The starting design was an 80-residue, three-helix minibinder that sat against cyclohexyl-isocyanide hydratase from the Terrabacteria group, mostly by way of its second helix.

Target sequence: MDIRRLTSEDAVSYRALRLRSLQENPEAFLVTYDSEVSKPIEEIQHKLQPSSKRFTLGCFDKQELVGMVTFVREQHLKTIHKGNIYAMYVSPSCRGQKIGKALMKELVQRASVLEGLEQIGLTVISENRAAKQLYISLGFTVCGLEKNALKYEGQYWDEEKMVLELD

Starting binder: SQEERDRARAEELVPEGRALFALVKEKGFDRMSPEKQAAIKANLDPMADFFDLYDEPGRYTSEELRPFAVAIANVQELLQ

Predicted structure:
């Protein structure tokens, strides 16, 4: 299994895996399936181009994309010392903390060399104990709880905010 | 409220902005002059930055929306 930064050539594989994640766990993501499927492939290709502000890592089992995670730097002058993790997903057939942990480790390593970055943040559904334990094992700590942060199909989920301080 | 006006404007503009990524390709971006390519890219980048805010975490203000609207108009003009 190989972990690398996705490029514009991976746009189709990225979309396929992203759409599967939104079908399996719609409560885990702010973006909806309908919103994602409506995006032109050219927008996704552009997003995967080299950037100092964002990058997406993919985990490949041979040539199949089976896991992904995205980092986005905050854009405002007062918050540019922060970046956030989105779109963490591992295919069910490859499900395990090893792939998720490897993706997160690689993300943190790449983010830690970005000039001026001091914090990496993420949110996680309170009920997702496996993800929380993974993030805790990487040094993330809980710094907030948002009750009823997400509402989808008449149901509510709490979200916890977690932060990793970079040295 | 300003927040409600910004949301309504973003909901109108976002589909227009997304469609421009496909339209730029359809208009033959790879065969445009380097100067025109650079001008288009200079506007697509801030549009993508806005999508990062709009999609997740879904938080933005007029400060981010204004450059996004300008970038859309600029690309539309460059494609005429």
């Amino acid at each position: 299994m190989d972990i690398r930064r996705l490029t514009s050539e991976d746009a189709v594989s990225y979309r396929a895996l992203r759409l599967r994640s939104l079908q399996e766990n719609p409560e885990a993501f702010l973006v909806t399936y309908d919103s994602e499927v409506s995006k032109p492939i050219e927008e996704i290709q552009h997003k995967l181009q080299p950037s100092s502000k964002r990058f997406t890592l993919g985990c490949f089992d041979k040539q199949e994309l089976v896991g992904m995670v995205t980092f986005v730097r905050e854009q405002h002058l007062k918050t540019i010392h922060k970046g956030n993790i989105y779109a963490m997903y591992v295919s069910p057939s490859c499900r395990g903390q090893k792939i998720g942990k490897a993706l997160m480790k690689e993300l943190v390593q790449r983010a830690s060399v970005l000039e001026g970055l001091e914090q990496i943040g993420l949110t996680v559904i309170s009920e997702n104990r496996a993800a929380k334990q993974l993030y805790i094992s990487l040094g993330f700590t809980v710094c907030g709880l948002e009750k009823n942060a997400l509402k989808y199909e008449g149901q509510y989920w709490d979200e916890e905010k977690m932060v990793l301080e970079l040295d | 409220s300003q927040e409600e006006r910004d949301r309504a404007r973003a909901e109108e503009l976002v589909p227009e902005g997304r469609a421009l990524f496909a339209l730029v390709k359809e208009k033959g971006f790879d065969r445009m002059s380097p100067e025109k390519q650079a001008a288009i890219k200079a506007n697509l980048d801030p549009m993508a930055d806005f999508f990062d805010l709009y999609d997740e975490p879904g938080r933005y203000t007029s400060e981010e929306l204004r450059p996004f609207a300008v970038a859309i108009a600029n690309v539309q003009e460059l494609l005429q």

All structures and binding effects described here were computed, and none was measured.

On the binder's first helix, R18 formed a salt bridge with target E43, while F21 and K25 leaned on the target helix carrying E42. On the second, D45 hydrogen-bonded to target H46, and D49, D52, D55 and E56 paired with the target's basic residues K53, R54, K39 and R18. The third helix added a hydrogen bond from E64 to target H76. Each round was compared with the baseline, the best design up to that point.

Round 1 tried E56Y, which was predicted to be highly beneficial for binding. The glutamate had bridged to target R18 and rested against L30, V31 and Y86. Tyrosine kept target Y86, reached V72 and hydrogen-bonded to K47, while binder D52 stopped packing against target R54. An aromatic ring with a polar tip probably suited this partly nonpolar patch better than a charge did. Y56 entered the baseline.

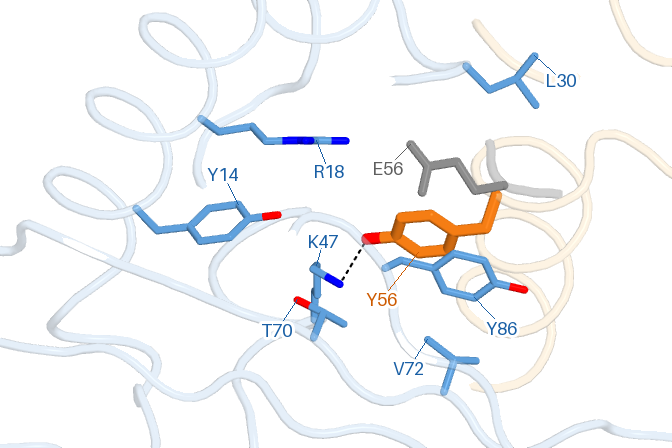
E56Y, with the old side chain in gray, the new one in orange and target residues, including R18, K47, V72 and Y86, in blue. Throughout, dashed lines are the polar contacts of just the one model drawn; a bond that most other predictions lack is treated as absent in the text.

Round 2 paired L44Y with P57K on the second helix, and the prediction marked them as affinity-reducing. Tyrosine settled against target H46, which leucine had only grazed, and lysine formed a salt bridge with target E74 where proline had made little contact. Binder K25 also gained a bridge to target E42. These added contacts did not explain the decline, and neither substitution was kept.

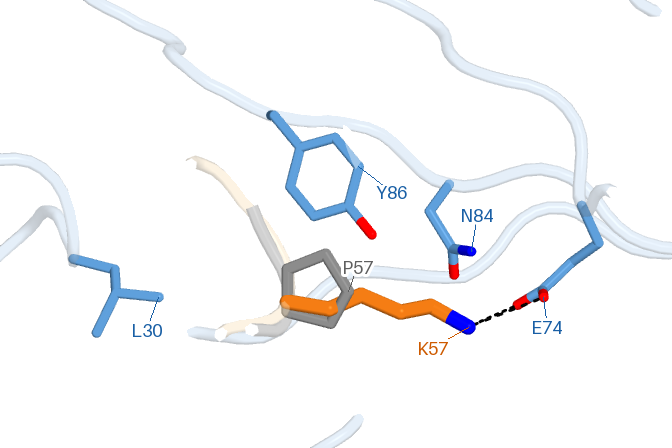
P57K beside target L30, E74, N84 and Y86.

Round 3 made the A48E and E64Y mutant; predicted binding was greatly diminished. A48, on the second helix, had brushed target H46 and R54, and E64 had bonded to target H76. The mutant could not be placed reliably, so its contacts were unknown. An acid near target E43 or the loss of the H76 bond might have hurt, but neither could be singled out.

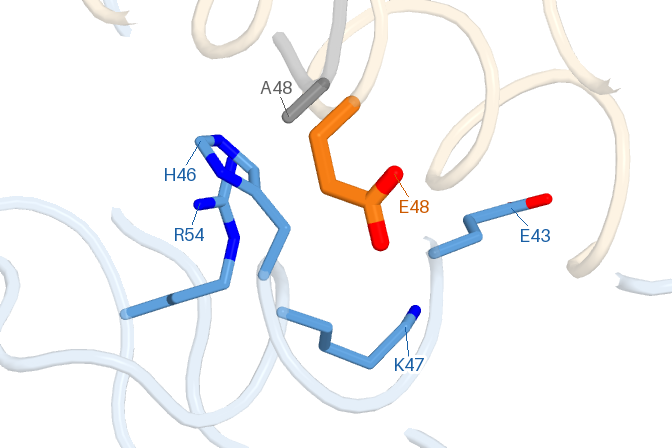
A48E with target E43, H46, K47 and R54.

In round 4, A48M with E64D was predicted to benefit binding. Methionine lay against target E43, H46, K47 and R54, and the shorter aspartate kept the hydrogen bond to target H76 without packing against it. Binder L44 and D52 gained packing on target H46 and R54, respectively. A flexible, uncharged side chain can nestle among the carbon stems of charged residues, which may have helped, though the substitutions were not tested apart. Both joined the baseline.

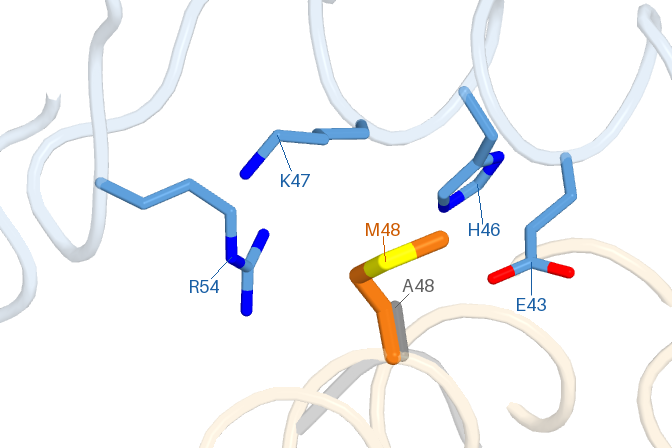
A48M among target E43, H46, K47 and R54.

Round 5's substitution, D55L, was computed to be strongly affinity-reducing. The aspartate had touched target V31 and formed a salt bridge with K39, despite the like charge of E43 nearby. Leucine contacted target Y86 instead, and binder Y56 lost its hold on target K47 and V72. A new bridge from binder R59 to target E74 did not compensate. The aspartate may have helped position this whole stretch of helix, and it stayed.

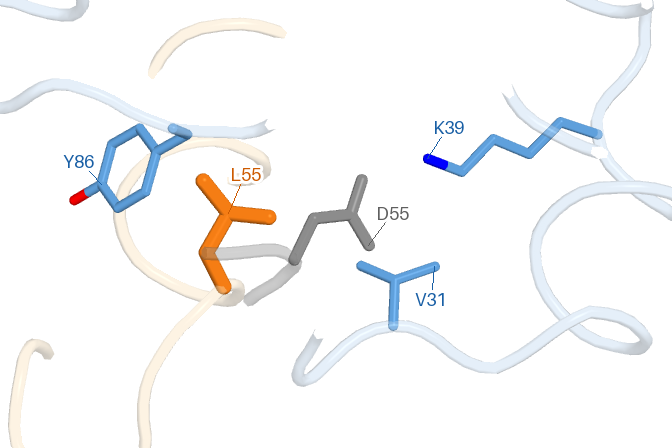
D55L with target V31, K39 and Y86.

Round 6 combined L44I and D55N; modelled binding fell sharply. Isoleucine met target H46 as leucine had, but asparagine lost the bridge to target K39 and only skimmed the surface. Binder A22, K25 and M48 each lost some packing too. Since asparagine is close to aspartate in shape, this and the previous round suggested that the charge at 55 mattered, although L44I could have contributed.

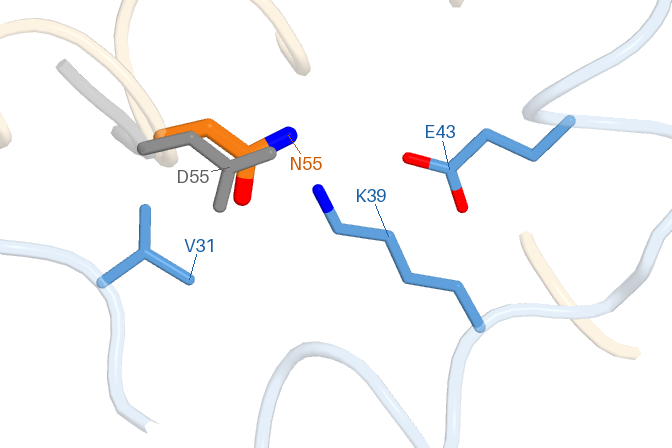
D55N near target V31, K39 and E43.

Round 7 placed R18T and A22V on the first helix, a pair predicted to be detrimental to binding. Arginine had lain along target K39 and E43, bridging to the latter. Threonine offered a hydrogen bond to E43 and contact with target P40, which position 22 touched as either alanine or valine. Removing a positive charge beside target K39 apparently did not repay the loss of arginine's reach and salt bridge, though valine's share was unknown. The baseline stood.

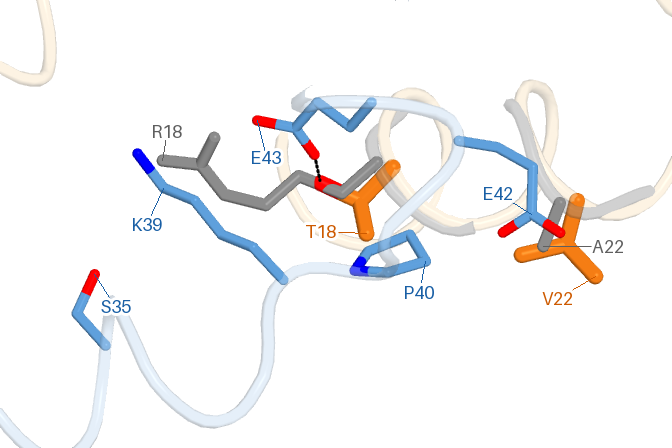
R18T and A22V facing target K39, P40, E42 and E43.

Round 8 brought P46T and P57Q, together rated affinity-enhancing in the prediction. Position 46 had no lasting target contact before or after. Glutamine at 57 brushed target L30 and Y86, as proline had, and also skimmed E74 and N84. Such faint contacts explained little. Proline lacks the backbone hydrogen that helices use for bonding, so replacing one or both may have steadied the second helix. Both substitutions were carried forward.

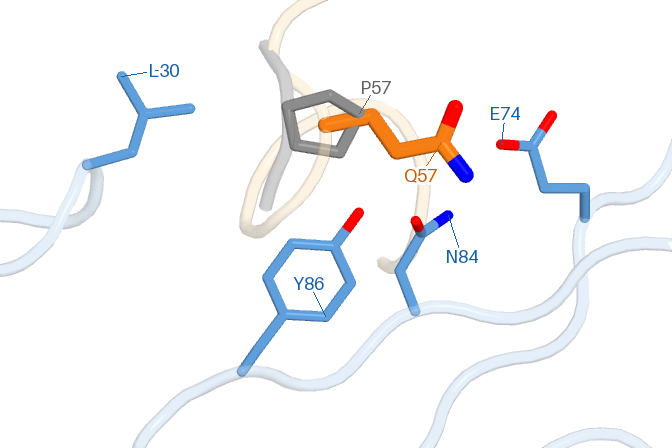
P57Q beside target L30, E74, N84 and Y86.

Round 9 made the T61S and N74D mutant; expected binding was greatly diminished. Neither T61, in a loop, nor N74, on the third helix, had been in steady contact with the target, and the mutant had no dependable bound arrangement. The contacts offered no explanation, although an effect on the binder's own fold was possible. The pair was dropped.

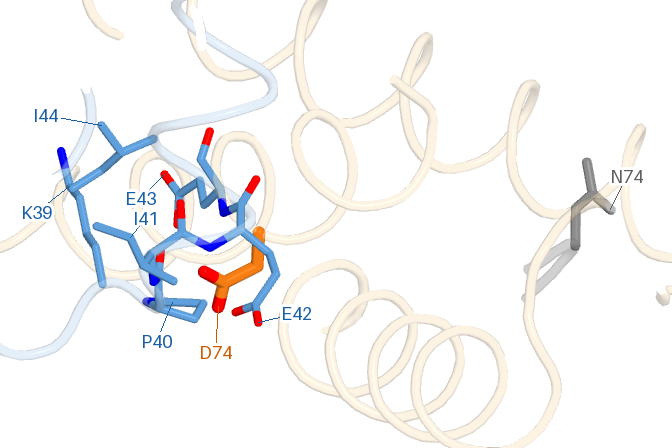
N74D, with the variant laid onto the earlier design's pose, shown with target residues K39 through I44.

In round 10, L44K was predicted to be neutral for binding. Lysine rested against target H46 just as leucine had, presumably using the carbon portion of its side chain. The position seemed to tolerate a charge without profiting from it, and L44 remained.

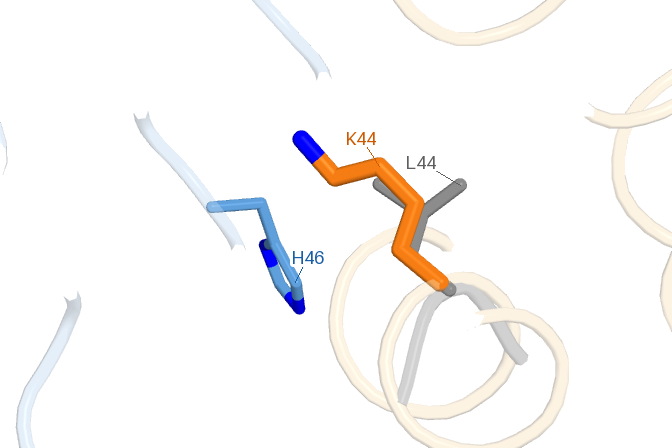
L44K next to target H46.

Round 11 applied M48A and D64E, computed to be strongly affinity-reducing. This undid round 4, removing the methionine that lay across target E43, H46, K47 and R54 and lengthening the acid that bonded to target H76. No trustworthy placement emerged. The result supported keeping M48 and D64 as a pair, though it left open why earlier designs with A48 and E64 had found a position on the target.

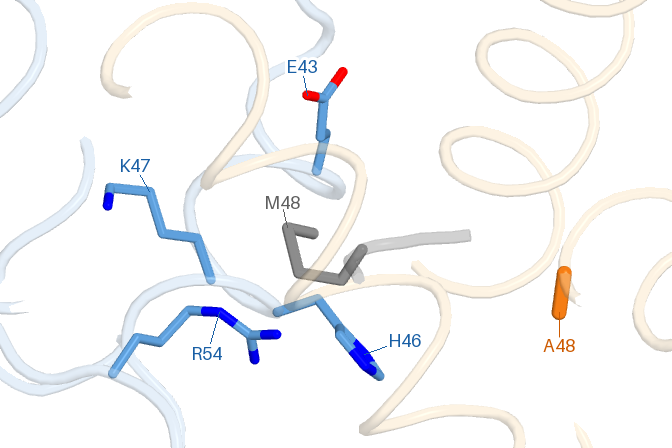
M48A, with the variant laid onto the earlier design's pose, shown with target E43, H46, K47 and R54.

Round 12 made the D49N mutant; predicted binding was about preserved. Aspartate had formed salt bridges with target K53 and R54. Asparagine gave those up but hydrogen-bonded to R54 and retained a backbone hydrogen bond with target Q75. Polar bonding thus seemed sufficient here, in contrast to position 55. With no clear gain, the baseline kept D49.

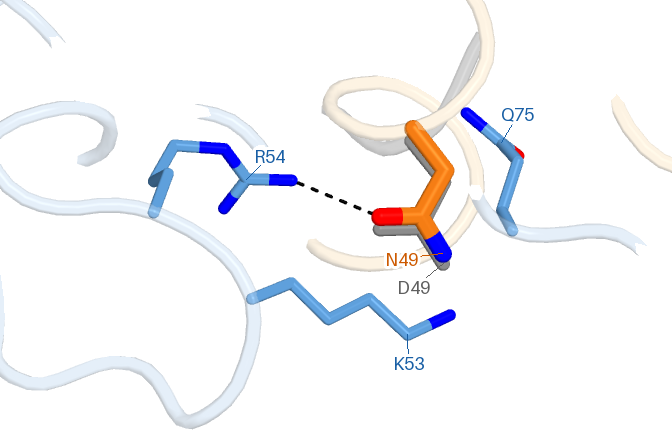
D49N with target K53, R54 and Q75.

In round 13, A22R was modelled as neutral for binding. Arginine kept alanine's contact with target P40 and added packing and a salt bridge at target E42. Surface charges are already well satisfied by water, which may be why the new pairing bought so little. It was not adopted.

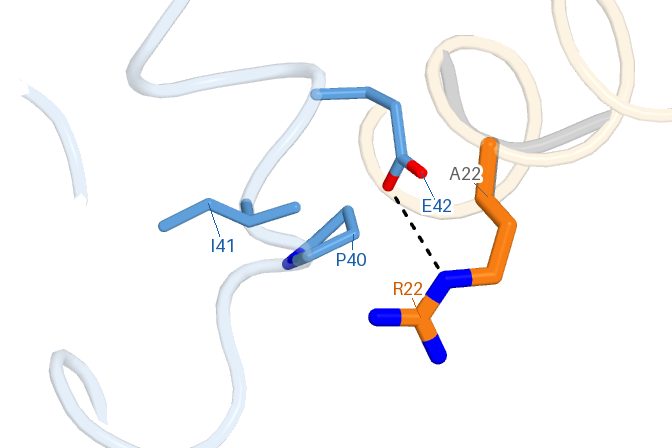
A22R beside target P40, I41 and E42.

Round 14 tried M48H with Y56V, and the computed verdict was affinity-reducing. Histidine kept methionine's neighbors and added a hydrogen bond to target H46. Valine retained only target Y86, losing tyrosine's packing on T70 and V72 and its bond to K47. The smaller side chain at 56 was a plausible cause, but histidine was never tested alone. Both were set aside.

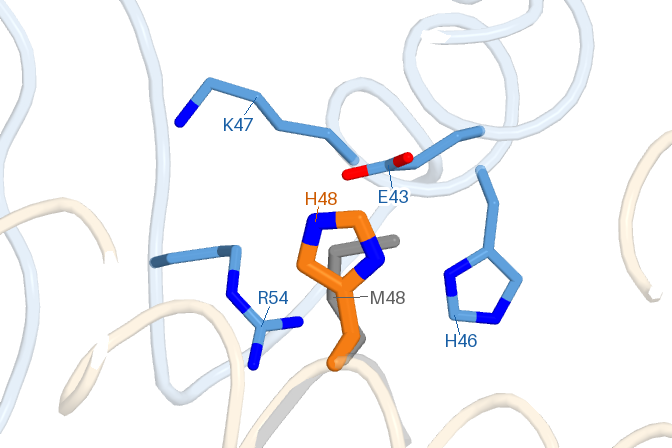
M48H among target E43, H46, K47 and R54.

Round 15 combined D49V and Y56R; predicted binding was much diminished. Valine touched target Q75 but lost aspartate's salt bridges and the backbone hydrogen bond. Arginine lay against target N84 and Y86, abandoning K47, T70 and V72, and binder M48, D52 and L53 each shed some packing. Either change could have hurt, since one removed a polar partner for target R54 and the other brought positive charge toward target R18 and K47. The baseline was unchanged.

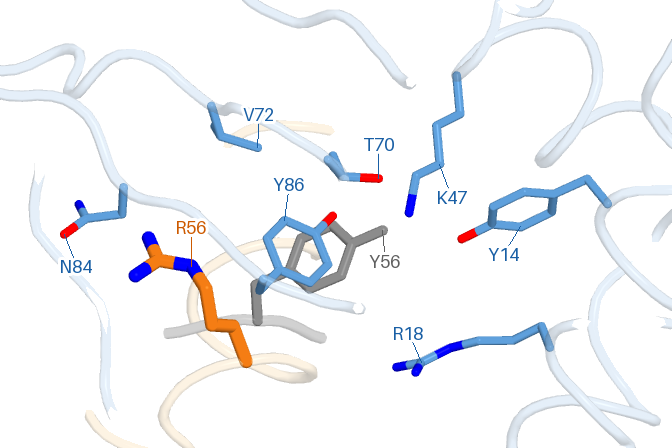
Y56R with target residues including K47, T70, V72, N84 and Y86.

In round 16, E63D was predicted to be neutral for binding. Neither acid at this third-helix position made a persistent contact with the target, so shortening the side chain had little to disturb. E63 stayed.

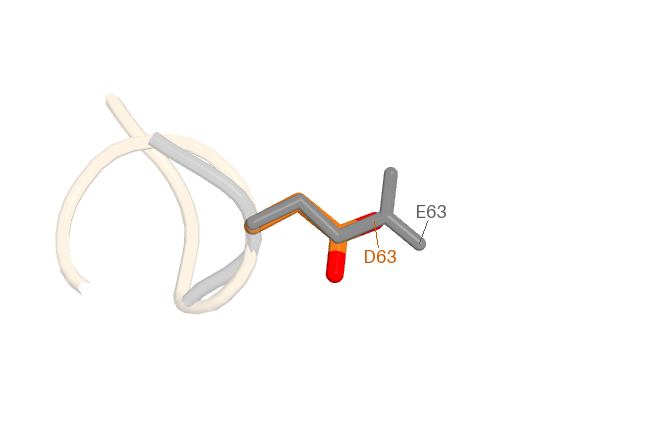
E63D, with no target residue close enough to be drawn.

The best design overall was the baseline set in round 8, carrying P46T, A48M, E56Y, P57Q and E64D. It was predicted to bind far better than the start, with a confidently modelled interface.

Final binder: SQEERDRARAEELVPEGRALFALVKEKGFDRMSPEKQAAIKANLDTMMDFFDLYDYQGRYTSEDLRPFAVAIANVQELLQ

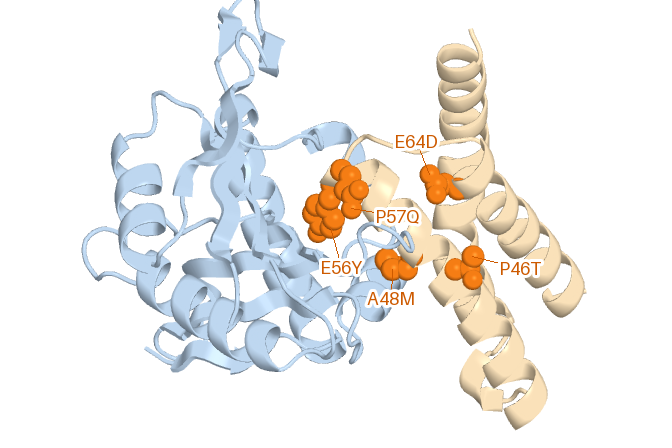
The final complex, with the target in pale blue, the binder in pale orange and the side chains that differ from the start as orange spheres.

Against this target, the predictions favored an interface carried by the binder's second helix. The clearest preferences were tyrosine at 56, spanning target T70, V72 and Y86 and bonding to K47, and aspartate at 55, facing target K39. Position 49 accepted either an acid or an amide beside target R54, to which binder D52 also bridged. On the evidence of paired substitutions, the predictions also favored a long, uncharged methionine at 48 together with aspartate at 64, the replacement of the prolines at 46 and 57 with threonine and glutamine, and keeping arginine at 18 opposite target E43.

They argued against removing the charge at 55 and, less directly, against a small or positive residue at 56, alanine or glutamate at 48, and a nonpolar residue at 49. Extra salt bridges from 22 or 57 brought no predicted gain in the variants tried, and changes away from the interface, as at 61 and 74, could not be assumed harmless.